# Designing a minibinder against a helix-turn-helix domain-containing protein

Target, a helix-turn-helix domain-containing protein: MSTPRYGWWAYAKWMIRSYKGGGLMTKAERAAVADAIAETEQLVDGAERLRLIDLVLWKRTHTLQGAAMAVYVSERTAQEWHRQFIRLVGQKRGLL

Starting binder: DVPPYETDEDEEEDEEEDEREDNETPREELKWVLRYRLELLRRRGSSGGSSKGVEEAIRLLEKLLERLSSGEVTEEELREEMAEAQELEEYLDD

This is the structural model for those sequences.
Amino acid sequence: MSTPRYGWWAYAKWMIRSYKGGGLMTKAERAAVADAIAETEQLVDGAERLRLIDLVLWKRTHTLQGAAMAVYVSERTAQEWHRQFIRLVGQKRGLL
Amino acid sequence: DVPPYETDEDEEEDEEEDEREDNETPREELKWVLRYRLELLRRRGSSGGSSKGVEEAIRLLEKLLERLSSGEVTEEELREEMAEAQELEEYLDD
Repeated sequence: MSTPRYGWWAYAKWMIRSYKGGGLMTKAERAAVADAIAETEQLVDGAERLRLIDLVLWKRTHTLQGAAMAVYVSERTAQEWHRQFIRLVGQKRGLL
Repeated sequence: DVPPYETDEDEEEDEEEDEREDNETPREELKWVLRYRLELLRRRGSSGGSSKGVEEAIRLLEKLLERLSSGEVTEEELREEMAEAQELEEYLDD
């Protein structure tokens, strides 16, 4: 059952953004993000995927379009990588 | 001139809702965090035998969500209470 509203997507993005900050994450939430990072690192394009996430969600210095340019992919590919990482965090947390 | 930021992404529709979520207040964002923490704790409590720590954490989070929804707490007060609930949850899992 897909729920594209605000729910688990918002929670997953909150976990990602919070991972490099201080704060309010539980151990289980930190583990979900860490597991998603570790799995993404094993992909062929893992370093580029994580650099995109860093620029958009952790450092927040780039729009998605700007980050796509920085890692040399199309905007569509960057959108897919951004969406896939958020889903992966949700999956690791048990929301999917 | 520079192309629009999001032209290729509009076909998916999910990204439009993501943009709205990015524009939500921090209060609305924290409501979703509390709702999903509750849902996951409730699944733990229902999948095994009784767990007093999980039930207590659930009651704390239910109270926080109710107060947040009624507007009775500030964001800062909420963050402090979430930290207390987090400590209870992690302590009682030991």

All structures and outcomes here are computed predictions, and none has been measured in an experiment.

## Helix 1 and its neighbors

Does the binder variant D10Q/E17A/E90N raise, lower or preserve predicted binding?

Result: It raises predicted binding and becomes the current lead. In helix 1, A17 rests against target W9, where the glutamate only grazed target R5 and Y6. Q10 makes faint contacts, and N90 in helix 4 keeps the hydrogen bond to the backbone of target K27. The binder shifts, and its D14 and D18 gain salt bridges to target R83 and K13, respectively, which may explain the improvement.

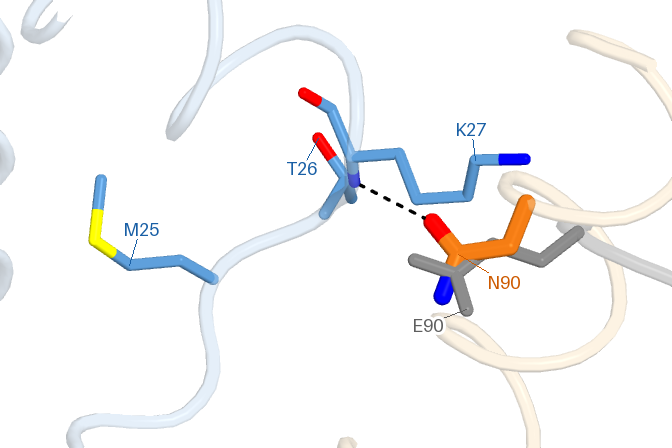
E90N, with the old side chain in gray, the new one in orange, and target M25, T26 and K27 in blue. In every panel, a dashed line is a polar contact in that particular model; the text counts only contacts that most of the models share.

Does D14Y/E29A leave predicted binding better or worse than the current lead's?

Result: Neither; predicted binding is about equal, and the lead stays. Y14 trades salt bridges with target R5 and R83 for packing against target W8 and W9 and a hydrogen bond to target R87. In helix 2, A29 loses contact with target W14 and R17. Gains and losses may cancel.

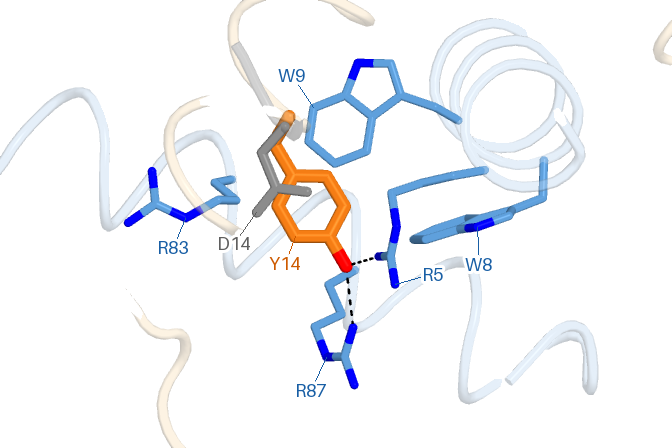
D14Y beside target R5, W8, W9, R83 and R87.

Suppose E15I/E21S/D22Q/Y36S were present. Would the predicted binding be poorer?

Result: No, it is predicted to be better, and this becomes the current lead. I15 settles against target R83, S21 replaces salt bridges with a hydrogen bond to target K13, and Q22 gives up its bridge to that lysine. In helix 2, S36 retains only target Y11 from the tyrosine's broad footprint, while binder W32 and E39 reach target T3 and S2. A smaller residue may let the target's N-terminus approach, though no mutation is isolated.

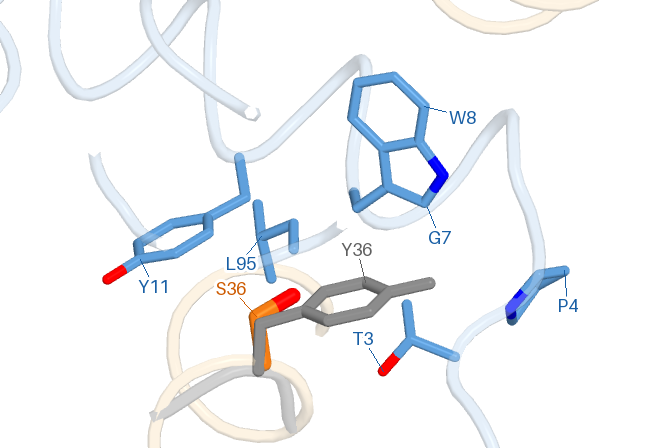
Y36S beside target T3, P4, G7, W8, Y11 and L95.

## Helix 4 and the middle of helix 2

Does D14E/Q86A weaken the modelled interaction?

Result: No, the modelled interaction is essentially unaffected, and the lead stands. The longer E14 adds a salt bridge to target R83. In helix 4, A86 loses the glutamine's hydrogen bond to the backbone of target M25 and most of its packing. These effects may be small or may offset each other.

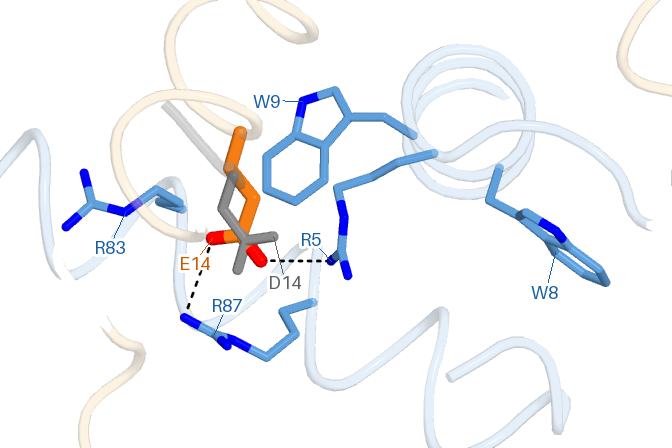
D14E beside target R5, W9, R83 and R87.

Is predicted binding preserved in the T7Y/A83K variant?

Result: Preserved and improved in the prediction, making this the current lead. Loop residue 7 has no lasting target contact either way, and residue 83 in helix 4 still only brushes target L24. Elsewhere, binder E39 and R43 gain packing against target L95, and D18 adds a backbone hydrogen bond with target K13. The mutated residues' own contacts do not explain the gain.

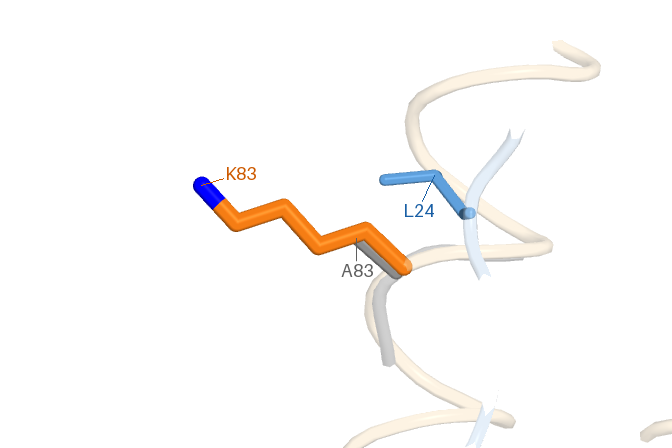
A83K beside target L24.

Does E11D/S36Q raise, lower or preserve expected binding?

Result: It lowers expected binding, so neither mutation is kept. The shorter D11 in helix 1 loses the salt bridge to target R83. Q36 adds contact with target W8, but binder E39 lets go of target S2, consistent with bulk at 36 disturbing its neighbors.

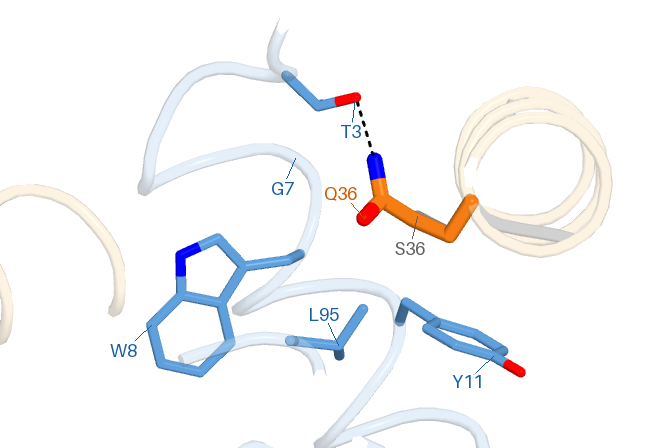
S36Q beside target G7, W8, Y11 and L95.

Is predicted binding better or worse with E81R/Q86A?

Result: Neither; the prediction is about level, and the lead is unchanged. Position 81 in helix 4 makes no steady contact with either charge. A86 still touches target T26 but again lacks the hydrogen bond to target M25, suggesting that this bond is dispensable.

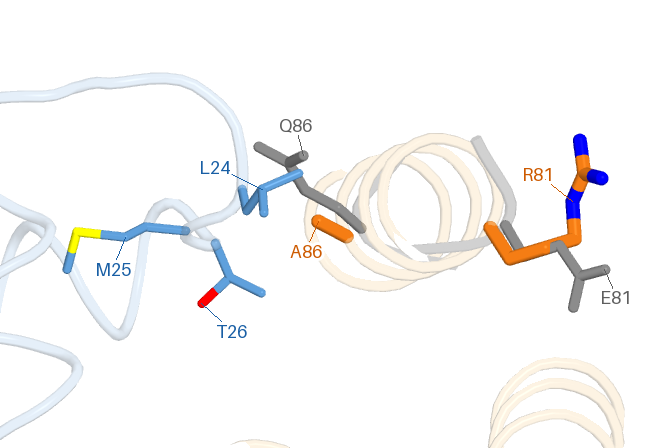
Q86A and E81R, shown with target L24, M25 and T26.

## Around the target's N-terminal aromatic residues

Suppose the lead carried W32A/E39W/Q86A/N90D. Would it be a poorer binder?

Result: Yes, it is predicted to be poorer, and is set aside. In helix 2, W32 spreads across target T3, P4, Y6, G7 and A10, of which alanine reaches only G7. W39 touches target L95 but loses the glutamate's hydrogen bonds to target T3. Since Q86A has been tolerated and D90 keeps its contacts, the helix 2 mutations are the likelier cause.

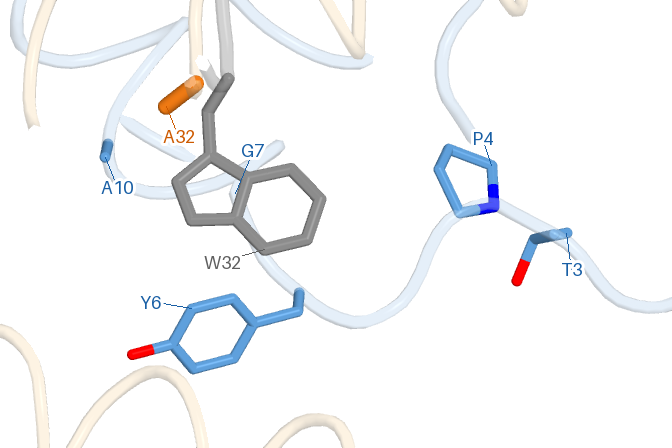
W32A beside target T3, P4, Y6, G7 and A10.

Does E13Y/A17P weaken the computed interaction?

Result: Yes, the computed interaction weakens, and the lead stays. Y13 loses the salt bridge to target R5, while P17 keeps target W9 but loses R5 and Y6. Proline lacks the backbone hydrogen that a helix relies on, so it may distort helix 1 and contribute to the binder's shifted position.

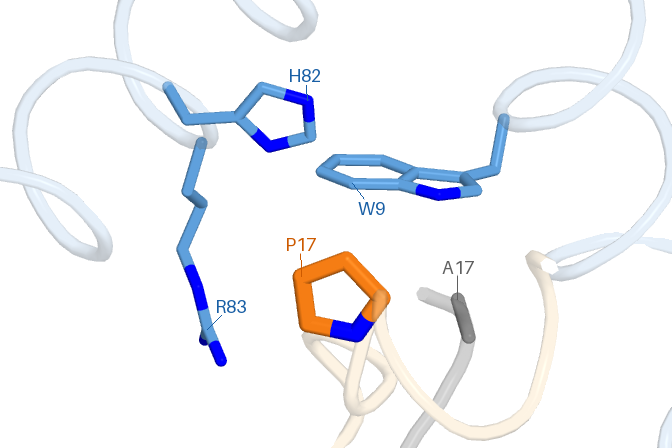
A17P with target W9, H82 and R83, the old binder overlaid on the new pose.

Is predicted binding preserved with Q10E/P26R/W32I/Q86A?

Result: No, predicted binding is reduced, and the variant is dropped. I32 contacts target A10 and Y11 but abandons the rest of the tryptophan's patch. E10 leaves target R87, R26 in helix 2 and A86 only skim the target, and the binder moves. Hydrophobicity alone may not replace the broad ring at 32.

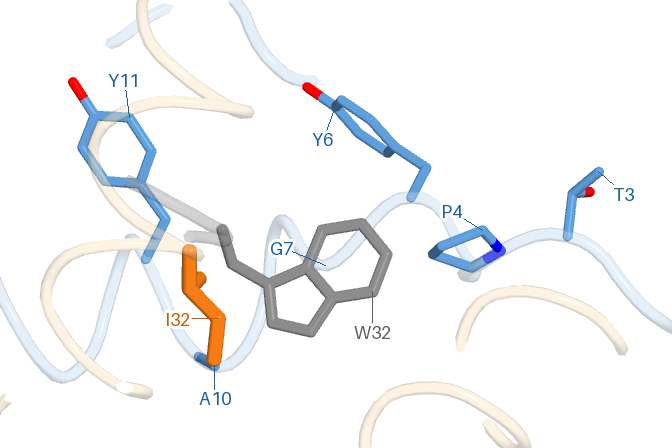
W32I beside target T3, P4, Y6, A10 and Y11.

Does D18E/E39W/E89V raise, lower or preserve modelled binding?

Result: It lowers modelled binding sharply, and the lead stands. In helix 1, E18 lies against target W9 and H82 but loses the aspartate's hydrogen bond to target W9 and its bonds to target K13. W39 again forfeits the bonds to target T3, while V89 in helix 4 still touches target T26. Losing polar anchors on two helices together may explain the large drop.

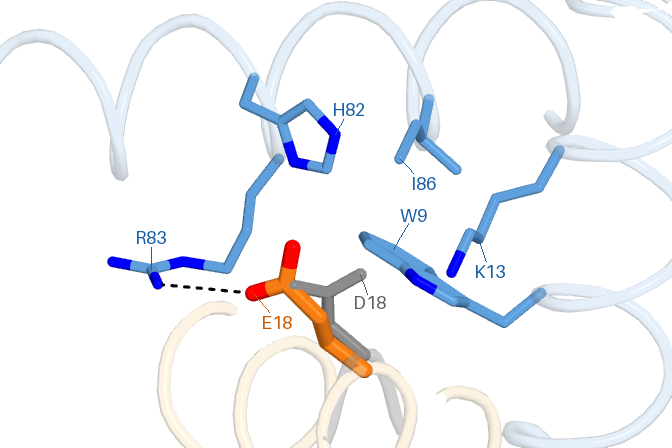
D18E beside target W9, K13 and H82.

Does E13A/A17Q/S21T/S36K leave expected binding better or worse?

Result: Worse, according to the prediction, so nothing carries forward. Positions 13, 17 and 21 all disengage, giving up their contacts with target R5, Y6, W9, A10 and K13. K36 reaches target G7, W8 and L95 as well as Y11, and the binder repositions. Larger side chains at these close-fitting sites may push helix 1 out of register.

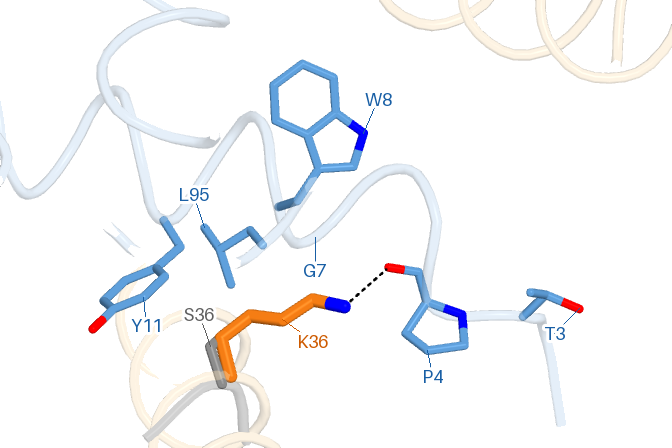
S36K beside target G7, W8, Y11 and L95.

## The charged contacts of helices 1 and 2

Suppose D18E/E29I/Q86A were introduced. Would predicted binding suffer?

Result: No, it is predicted to be about as good as before, and the lead is retained. This time E18 keeps both the hydrogen bond to target W9 and the salt bridge to target K13, so glutamate seems acceptable when those survive. I29 holds on to target W14 without the bridge to target R17, and A86 is tolerated again.

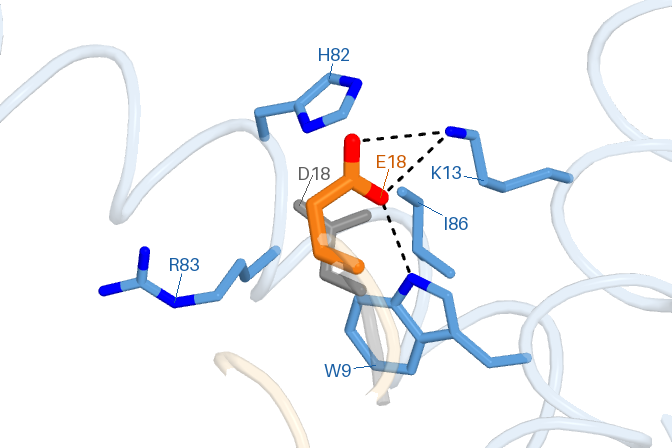
D18E with target W9, K13, H82, R83 and I86.

Does D1E/E11D/E13L/R37L weaken the predicted interaction?

Result: Yes, the predicted interaction is far weaker, and the variant is discarded. It cannot be placed reliably on the target, so its contacts are unknown. In the lead, D1 is free of the target, E11 and E13 pair with target R83 and R5, and R37 in helix 2 bonds to target E29 and the backbone of target L24. Leucine can make neither of the arginine's bonds, one plausible cause among several.

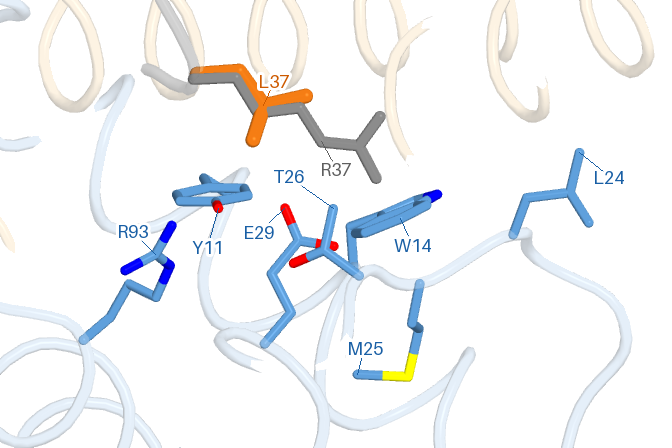
R37L with target Y11, W14, L24 and E29, the variant overlaid on the earlier design's pose.

Is modelled binding preserved in D18P/Q22R/E39D/R43S?

Result: No, modelled binding is greatly reduced, and the lead stays. The binder shifts, and none of the new residues holds a target contact. Position 18 loses target W9 and K13, position 39 loses target S2, T3 and L95, and position 43 in helix 2 loses target G94 and L95. Proline may also bend helix 1.

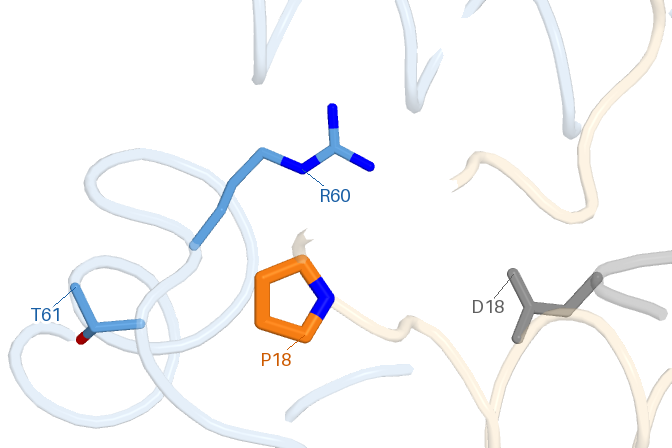
D18P with target R60 and T61, the old binder overlaid on the new pose.

Does D18S/K83R raise, lower or preserve predicted binding?

Result: It lowers predicted binding by a wide margin and is not adopted. In a shifted pose, S18 touches target Y6 instead of bonding to target W9 and K13. Binder position 83 loses only a glancing contact with target L24, so the missing carboxylate at 18 is the more probable cause.

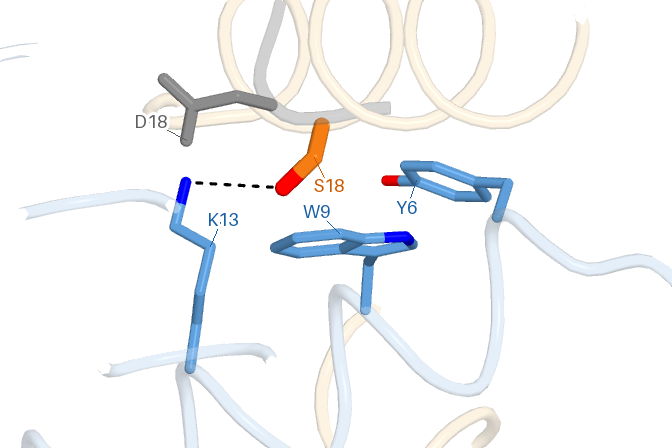
D18S with target Y6, W9 and K13, the old binder overlaid on the new pose.

## The packing faces of helices 1 and 2

Is expected binding better or worse with E11Q/E13Y/V33E/D94N?

Result: It is expected to be far worse, leaving the lead in place. Neutral residues at 11, 13 and the C-terminal position 94 remove salt bridges to target R83, R5 and K27, respectively. In helix 2, E33 gains a hydrogen bond to target W14 but puts a charge against target Y11 and W14, where valine offered a nonpolar surface. Both kinds of change could contribute.

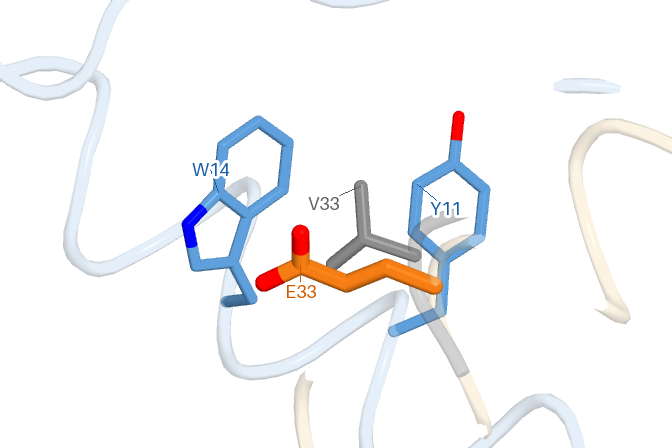
V33E beside target Y11 and W14.

Suppose W32M/E39L were present. Would this be a poorer binder?

Result: Yes, a poorer one in the prediction, and it is not kept. Like isoleucine, M32 covers only target A10 and Y11, while L39 makes no stable contact and the binder shifts. The flat ring at 32, the hydrogen bonds from 39, or both probably help secure the target's N-terminus.

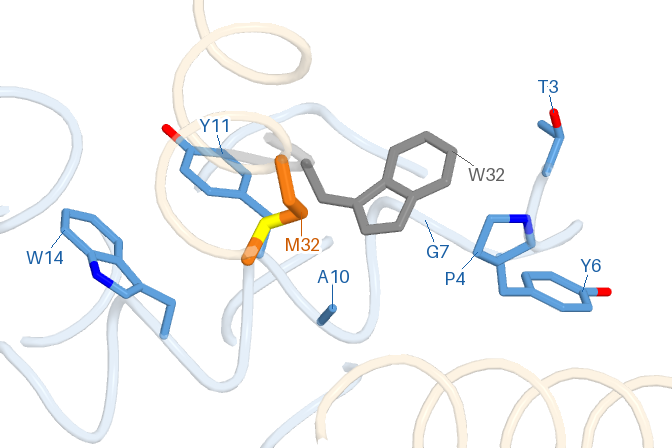
W32M beside target T3, P4, Y6, A10 and Y11.

Does D1Y/A17L/E39S/R43V weaken the modelled interaction?

Result: Yes, it weakens the modelled interaction, and the lead is unchanged. Y1 stays clear of the target, and L17 touches the same residues as alanine. S39 and V43 lose the hydrogen bonds to target T3 and G94, along with packing against target L95. Releasing both ends of the target chain is a likely explanation.

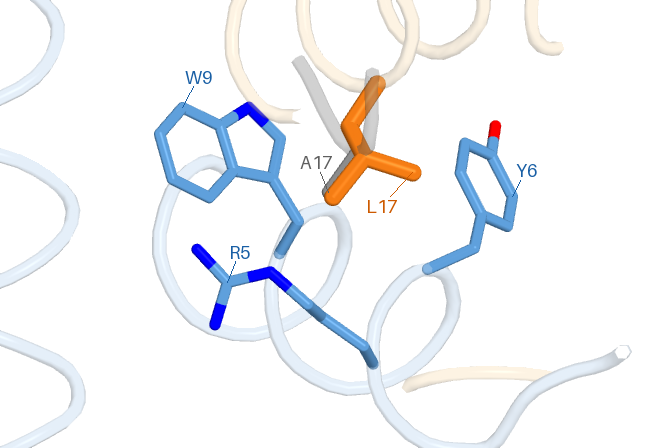
A17L beside target R5, Y6 and W9.

## The whole interface

The best design overall combines D10Q/E17A/E90N, E15I/E21S/D22Q/Y36S and T7Y/A83K. It is predicted to bind far better than the starting binder, with a confidently modelled interface.

Final binder: DVPPYEYDEQEEEDIEADERSQNETPREELKWVLRSRLELLRRRGSSGGSSKGVEEAIRLLEKLLERLSSGEVTEEELREEMKEAQELENYLDD

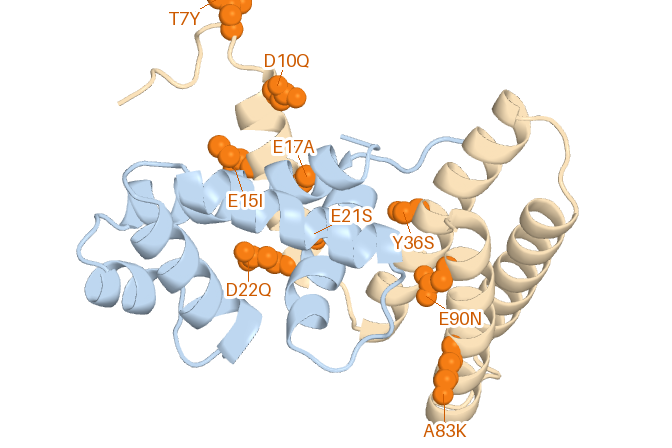
The final complex, with the target in pale blue, the binder in pale orange, and side chains that differ from the start as orange spheres.

Because every variant combines mutations, preferences at single positions remain inferences. The predictions favor an acidic helix 1, with binder E11, E13 and D14 facing the target's arginines R5, R83 and R87. The clearest preference is for a carboxylate at 18 that bonds to target W9 and K13, flanked by small residues at 17 and 21.

On helix 2, they favor a broad aromatic ring at 32, a nonpolar residue at 33 and a small one at 36. Binder R37, E39 and R43 add long polar side chains that reach the target's backbone. L40 lies against target W8, R93 and L95, though it is never varied. Binder positions 14, 29, 81 and 86 appear more forgiving.

The predictions argue against proline in helix 1, removing the charge at 18, adding charge at 33 or bulk at 36, shrinking W32, and stripping away the hydrogen bonds that hold the target's two ends.